Q: What chemical problem does this site on nucleoside 2-deoxyribosyltransferase pose for a minibinder?

A: Much of the site is loop, where aromatic side chains lie among charges of both signs and stretches of polar backbone. A binder has to cover the greasy surfaces while finding partners for any polar groups it takes out of water. All structures and effects here come from a prediction model, and real binding may differ.

Q: These are the starting sequences.

Target: MKIYVVSSWKNVSMVRSLTDYLRRNGHEVDDFTDDSRGRYVFHWSEVGDIQELDAINFLKDRRAQRAFEEDKKWIDWADAVILVLPAGRSAHLEAGYAKGKGKLLVILGEFPKGEFDVMYGFADLLTRDHEEVKRFLKPMCIGLSVCGGGCDSCPAN

Binder: GSRKTLAEQEANFLRVFEEFVKKHPELSEKDKKELLKKAKRYAFRGGAQQGLDDVLTATDKNFEDIIAFAYQEWKKEKAAQ

Predicted structure:
Amino acid sequence: MKIYVVSSWKNVSMVRSLTDYLRRNGHEVDDFTDDSRGRYVFHWSEVGDIQELDAINFLKDRRAQRAFEEDKKWIDWADAVILVLPAGRSAHLEAGYAKGKGKLLVILGEFPKGEFDVMYGFADLLTRDHEEVKRFLKPMCIGLSVCGGGCDSCPAN
Amino acid sequence: GSRKTLAEQEANFLRVFEEFVKKHPELSEKDKKELLKKAKRYAFRGGAQQGLDDVLTATDKNFEDIIAFAYQEWKKEKAAQ
Repeated sequence: MKIYVVSSWKNVSMVRSLTDYLRRNGHEVDDFTDDSRGRYVFHWSEVGDIQELDAINFLKDRRAQRAFEEDKKWIDWADAVILVLPAGRSAHLEAGYAKGKGKLLVILGEFPKGEFDVMYGFADLLTRDHEEVKRFLKPMCIGLSVCGGGCDSCPAN
Repeated sequence: GSRKTLAEQEANFLRVFEEFVKKHPELSEKDKKELLKKAKRYAFRGGAQQGLDDVLTATDKNFEDIIAFAYQEWKKEKAAQ
């Protein structure tokens, strides 16, 4: 399965661990912490005084447009999107877009009390458990469900 | 945590970076410049993964984690040369 991971650089260790876990289970993962894709990146300090900018003017900047197009391209590529909380507004918009495009949406996080949104109802899975993410995204084995054959016998190992 | 300005966060990031490199005396001045550039591009990267709010609310611990990650990635790149 092609998986897009969206989160924050605040979660870099968790995201990399999740990516490694999913790749070992046969998934192709777009991981924003993995520079091997050569994805376009700009730096906020290159934009100048961001306190004097607004969204309308900033989105005219070629760097903003390119960053948007690159992120959208990789969302469109995916079969499933994993939103790893905590994450910002941009990550939540990407999750909503992905669900609207008919992709599977998983929201993985700690889910502390008082930190939620009713729009998390878009998710096909809400969980704290990385193992539950793996089980949910694992391709179903199509075969006879007799005693000797477990789901662990999928061709992907 | 409270939102800070970009200038405050860049100063906080640099302070945390300097504490990190003190623990790594084997790094040359060239190595430190390369590592700083790499880590700073992660911590202040634009886009969905590091939106403006994420940058302006990042803690010292968040910066420590990003710098440690950048260091591991930088070491892998050096070993592959």

How do they fit together?

A: The binder has four helices. The end of helix 2 and the loop after it form backbone hydrogen bonds with the target's F42 and W44. Helices 1 and 3 meet the target's W44 and I50, while helices 2 and 4 meet its W9. Each mutant is built on and compared with the baseline, meaning the best design so far.

Q: What does E10→Y do in the binder's helix 1?

A: It is predicted to leave binding about the same. The glutamate only grazes the target's S45, and the tyrosine finds no lasting partner, so the ring seems to have nothing to cover. E10 stays.

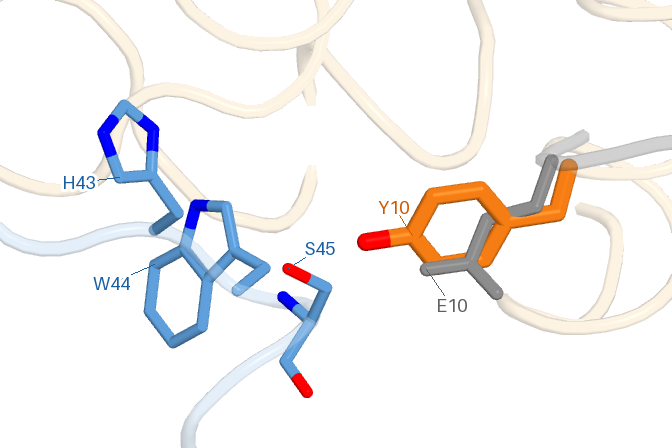
The E10→Y swap near the target's H43, W44 and S45, with the old side chain gray, the new one orange and target residues blue. Dashes in these pictures mark polar contacts in a single prediction; the text goes by what most predictions agree on, which may be fewer bonds.

Q: What about L6→R in helix 1 together with F69→Y in helix 4?

A: The pair is predicted to impair binding and is set aside. Arginine still reaches the target's W44 and I50 but loses S45, and it brings a charge to a greasy patch. Tyrosine keeps the target's V12 and R16 and gains S13, while giving up W9 and T33. The hydrogen bond from the binder's Y42 to the target's D35 also goes. Either swap could be responsible.

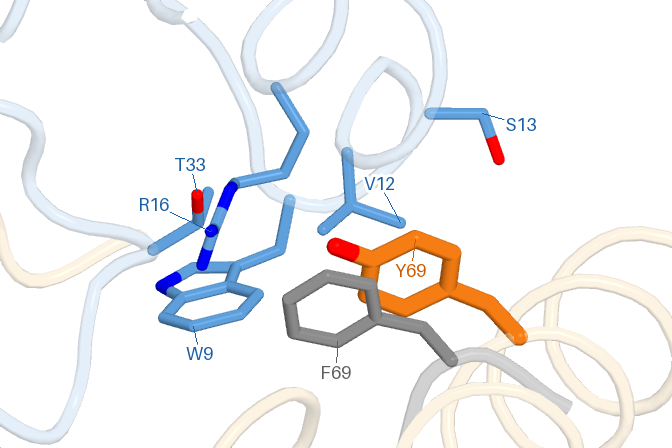
The F69→Y swap with the target's W9, V12, S13, R16 and T33.

Q: And L52→E, in helix 3?

A: This mutant is also predicted to impair binding. The leucine rests against the target's W44 and I50, but the glutamate version cannot be placed with confidence, so its contacts are unknown. A carboxylate is plausibly a poor substitute against such nonpolar neighbors. The baseline keeps L52.

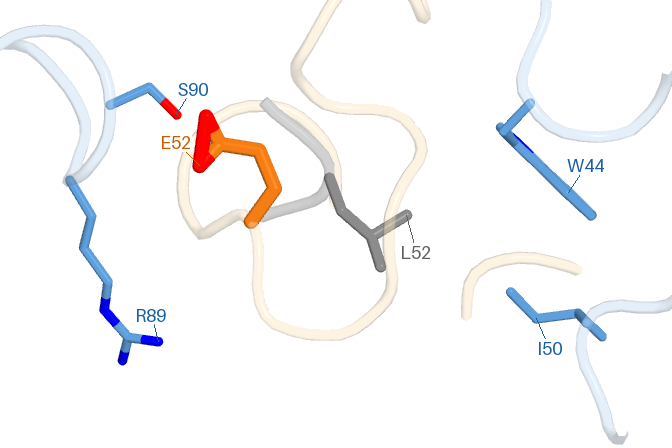
The L52→E swap with the target's W44, I50, R89 and S90.

Q: How does Q49→F, in the loop after helix 2, fare with E73→I in helix 4?

A: Predicted binding hardly moves, and neither is kept. Phenylalanine gives up the glutamine's hydrogen bond to the target's Y4 and lies against its D31 and F32. Isoleucine loses the salt bridge to the target's R16. Elsewhere, the binder's D54 gains a hydrogen bond to the target's S8. Gains may be offsetting losses, so this doesn't show that either position is unimportant.

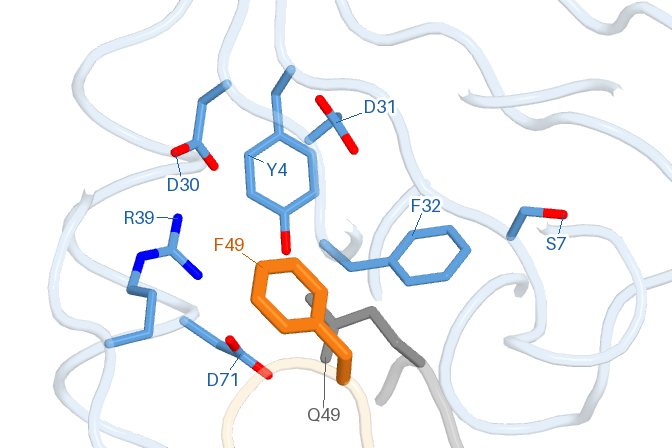
The Q49→F swap with target residues including Y4, D31 and F32.

Q: What happens with Q49→N alone?

A: It is predicted to improve binding and becomes the baseline. Glutamine touches the target's F32 and hydrogen-bonds to Y4. Asparagine, one carbon shorter, keeps F32, settles against the target's V6 and S7, and bonds to the backbone of S7. The shorter reach probably puts the amide where the target's main chain can pair with it.

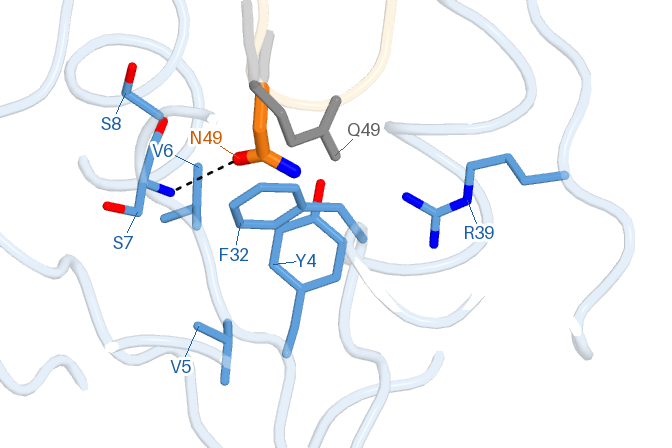
The Q49→N swap with target residues including Y4, V6, S7 and F32.

Q: What about R45→S in that same loop, with A58→F in the loop after helix 3?

A: Together they are predicted to improve binding, and both enter the baseline. Serine keeps the contact with the target's V41 and the backbone bond to W44, but loses the arginine's contact with W9 and salt bridge to D35. The binder's K38 now pairs with that aspartate, and its N49 gains hydrogen bonds to the target's Y4 and V5 backbone.

Phenylalanine lies against the target's K10, which alanine only brushes, although the binder's T57 loses its hydrogen bond to that lysine. The hydrocarbon stem of a lysine can be a good surface for a ring, but the credit can't be divided between the swaps.

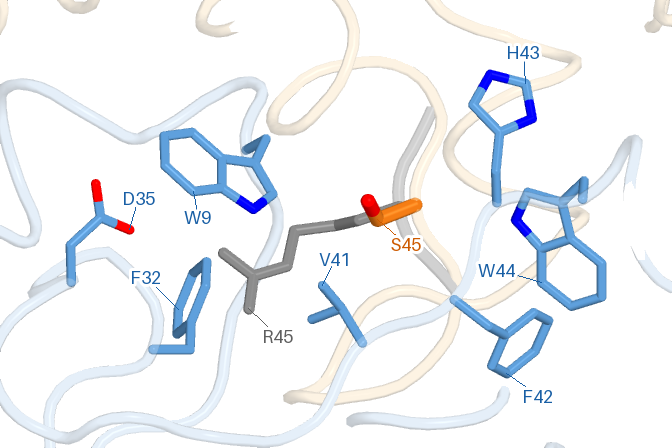
The R45→S swap with target residues including W9, D35, V41 and W44.

Q: Does F58→L change anything?

A: No appreciable change in binding is predicted. Leucine also leans on the target's K10, and the hydrogen bond from the binder's T57 returns. An aromatic ring therefore seems unnecessary here, with another bulky nonpolar group serving about as well. F58 remains.

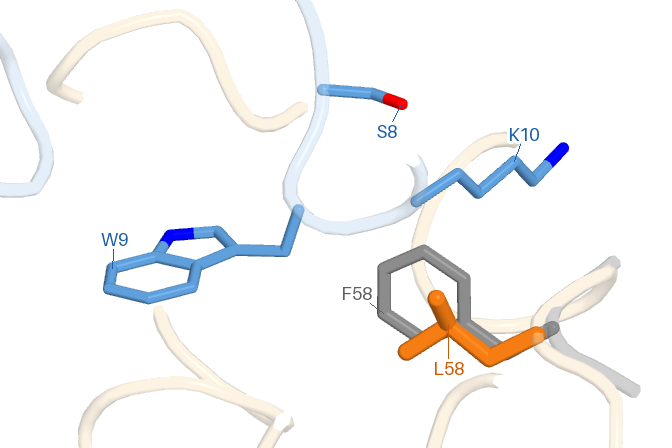
The F58→L swap with the target's S8, W9 and K10.

Q: What does G47→Q do, in the loop after helix 2?

A: The swap is predicted to impair binding, so glycine stays. Glycine sits lightly among the target's Y40, V41, F42, A67 and D71. Glutamine adds hydrogen bonds to the target's W9 and F32 backbone, but the binder's Y42, F44 and S45 lose contact with the target's D35, H43 and V41, respectively. Making room for a side chain may displace its neighbors, costing more than the new bonds return.

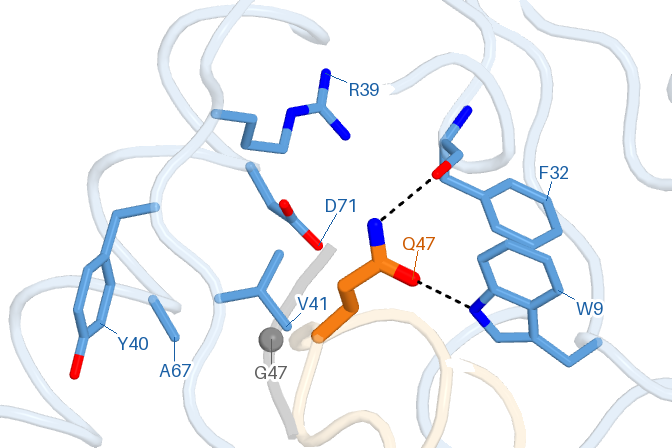
The G47→Q swap with target residues including W9, F32, V41 and D71.

Q: And Y42→W, in helix 2?

A: It too is predicted to impair binding and is dropped. Tyrosine lies against the target's W9 and D35 and hydrogen-bonds to the aspartate, while tryptophan keeps only W9. The binder's S45 also loses its backbone bond to the target's W44, and its F69 slips off W9. Tyrosine seems to suit this spot by offering a ring to one neighbor and a hydroxyl to the other.

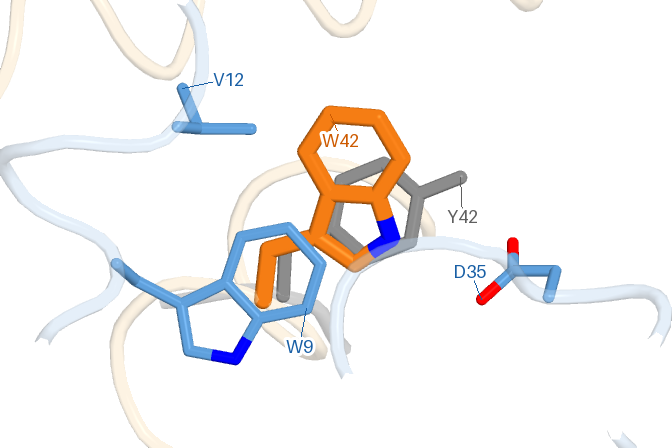
The Y42→W swap with the target's W9, V12 and D35.

Q: What comes of V55→P, in helix 3?

A: Proline is predicted to impair binding, and V55 is retained. Both residues just skim the target's W44, so their own contacts explain little. However, the backbone bond from the binder's A48 to the target's D71 disappears. Proline lacks a backbone NH and restricts the chain's angles, so it may distort the helix and the loop leading into it.

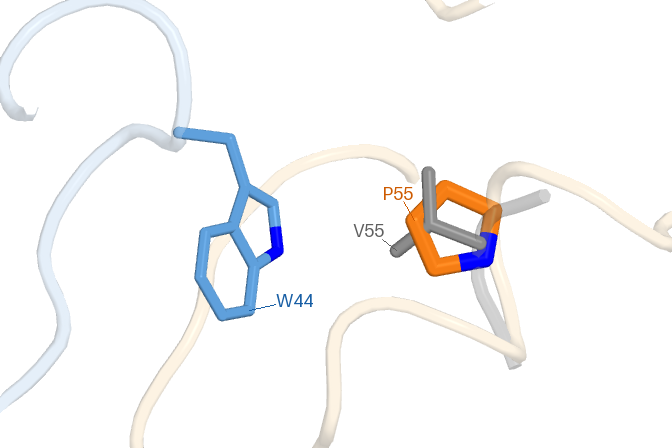
The V55→P swap beside the target's W44.

Q: What about D54→E in helix 3 with E73→D in helix 4?

A: Though both preserve charge, the combination is predicted to impair binding. The longer E54 gains hydrogen bonds to the target's S8 and G88 backbone, plus a salt bridge to K10. The shorter D73 still pairs with the target's R16. Yet the binder's Y42 and S45 lose their hydrogen bonds to the target's D35 and W44. Those losses may outweigh the gains, though neither swap can be singled out. The baseline stands.

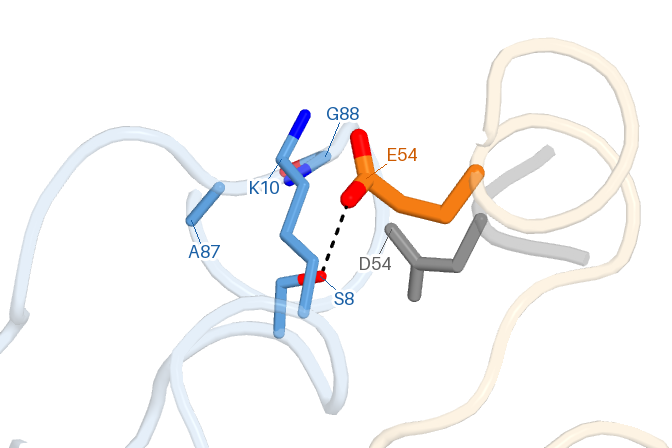
The D54→E swap with the target's S8, K10, A87 and G88.

Q: How does L6→Q fare in helix 1?

A: It is predicted to impair binding severely and is discarded. Leucine touches the target's W44 and I50, whereas glutamine reaches only I50. Farther off, the binder's S45 leaves the target's V41, and its N49 loses the bond to the V5 backbone. The position appears to need a nonpolar side chain, which also fits the earlier mutant containing L6→R.

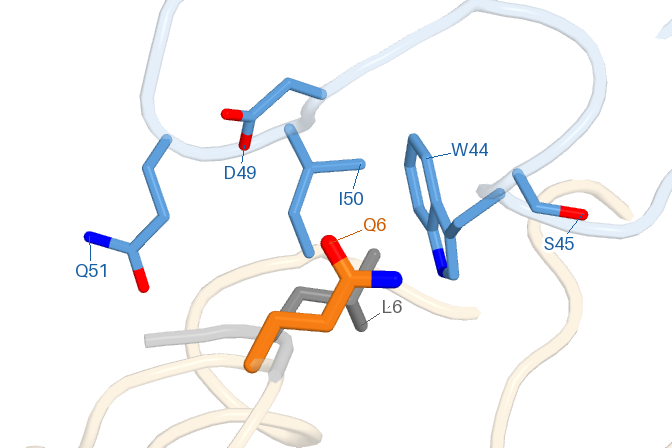
The L6→Q swap with target residues including W44, S45 and I50.

Q: What does Q72→E do in helix 4?

A: The swap is predicted to improve binding, and it joins the baseline. Neither residue makes a persistent contact with the target. Elsewhere, the binder's T57 regains its hydrogen bond to the target's K10, and its F58 now reaches W9. The effect is presumably indirect, and the contacts don't reveal how it arises.

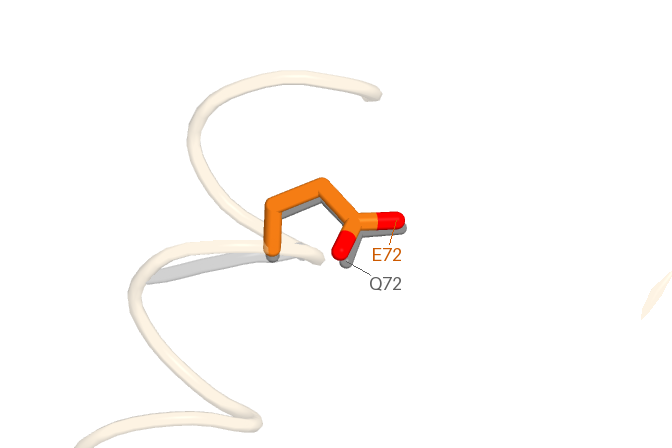
The Q72→E swap, with no target residue near enough to be drawn.

Q: What about Y42→E in helix 2 with G46→V in the following loop?

A: This mutant is predicted to impair binding greatly, so neither swap stays. Glutamate still touches the target's W9 and gains a salt bridge to R39, but it replaces the hydrogen bond to D35 with a nearby like charge. Valine keeps the backbone bond to the target's F42 and presses against F42 and W44, while the binder's S45 loses its backbone bond to W44. Charge repulsion, crowding in the loop or both could be at work.

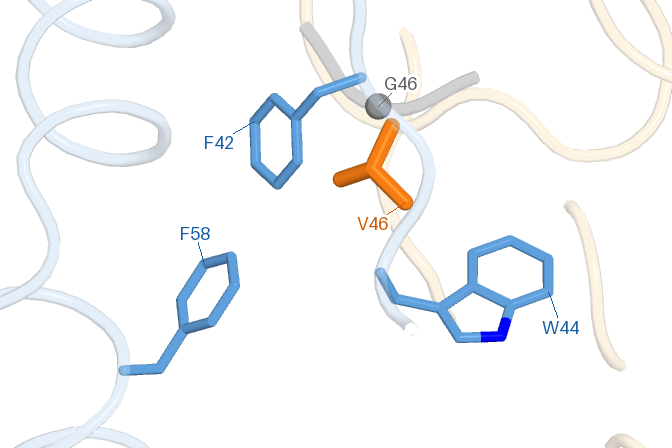
The G46→V swap with the target's F42, W44 and F58.

Q: And L52→D, in helix 3?

A: Aspartate is predicted to impair binding sharply, and the baseline holds. It abandons the target's W44 and I50 for a salt bridge with R89. The binder's S45 and N49 also lose their backbone bonds to the target's W44 and D71. Taken with L52→E, this suggests that an acid can't replace the leucine's nonpolar contact, even when it finds a positive partner.

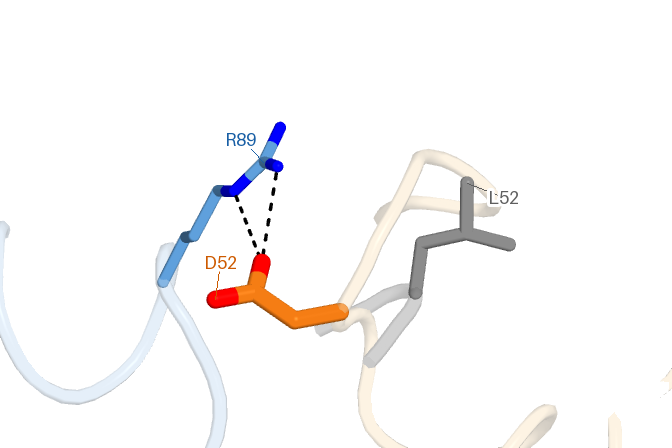
The L52→D swap near the target's R89, with the old binder laid onto the new pose.

Q: What happens with F69→S, in helix 4?

A: Serine is predicted to impair binding, so F69 stays. Phenylalanine spans the target's W9, V12, R16 and T33. Serine keeps V12 and gains a backbone hydrogen bond to R16, but no longer reaches W9 or T33. The tyrosine tried earlier loses those same residues, so covering them may be what matters.

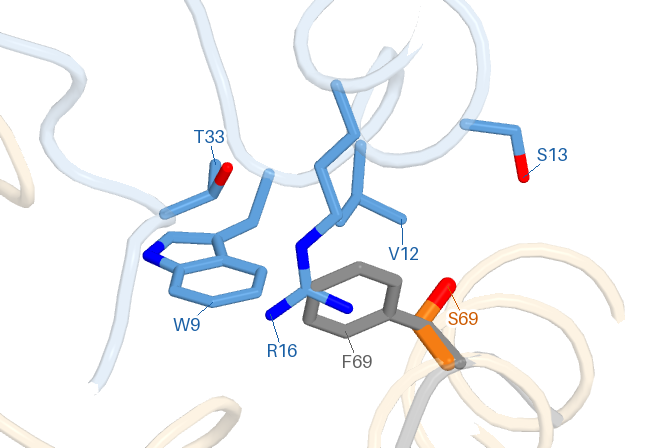
The F69→S swap with the target's W9, V12, S13, R16 and T33.

Q: Which design comes out best overall?

A: The one carrying R45→S, Q49→N, A58→F and Q72→E. It is predicted to improve binding greatly over the start, and its interface is modelled with confidence.

Final binder: GSRKTLAEQEANFLRVFEEFVKKHPELSEKDKKELLKKAKRYAFSGGANQGLDDVLTFTDKNFEDIIAFAYEEWKKEKAAQ

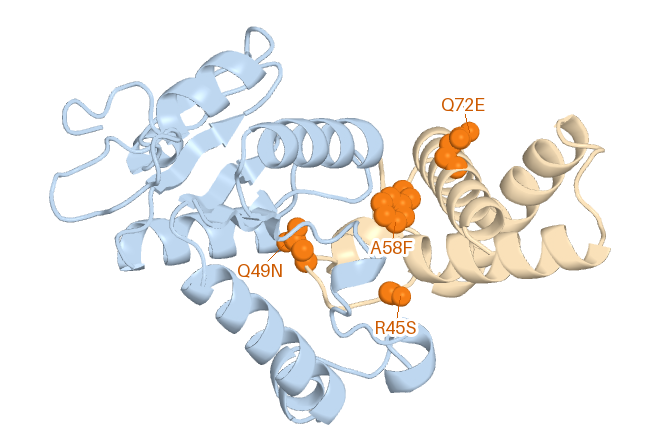
The final complex, with the target pale blue, the binder pale orange and side chains that differ from the start shown as orange spheres.

Q: So what does this target want from a binder?

A: The predictions favor nonpolar cover around its two tryptophans. The binder's L6 and L52 serve the target's W44 and I50. Around the target's W9, they favor the binder's F69, along with Y42, which also hydrogen-bonds to the target's D35. At binder position 58, phenylalanine and leucine do about equally well against the target's K10.

In the binder's loop after helix 2, they favor small residues that preserve backbone bonds to the target's F42, W44 and D71, with glycine at 47 and a short amide at 49. They also favor the binder's E72, for reasons that remain unclear.

They disfavor polar or charged replacements for the two leucines, tryptophan at binder position 42, serine at 69 and proline at 55. A new hydrogen bond or salt bridge is not expected to help when it costs the existing nonpolar contacts or backbone pairing.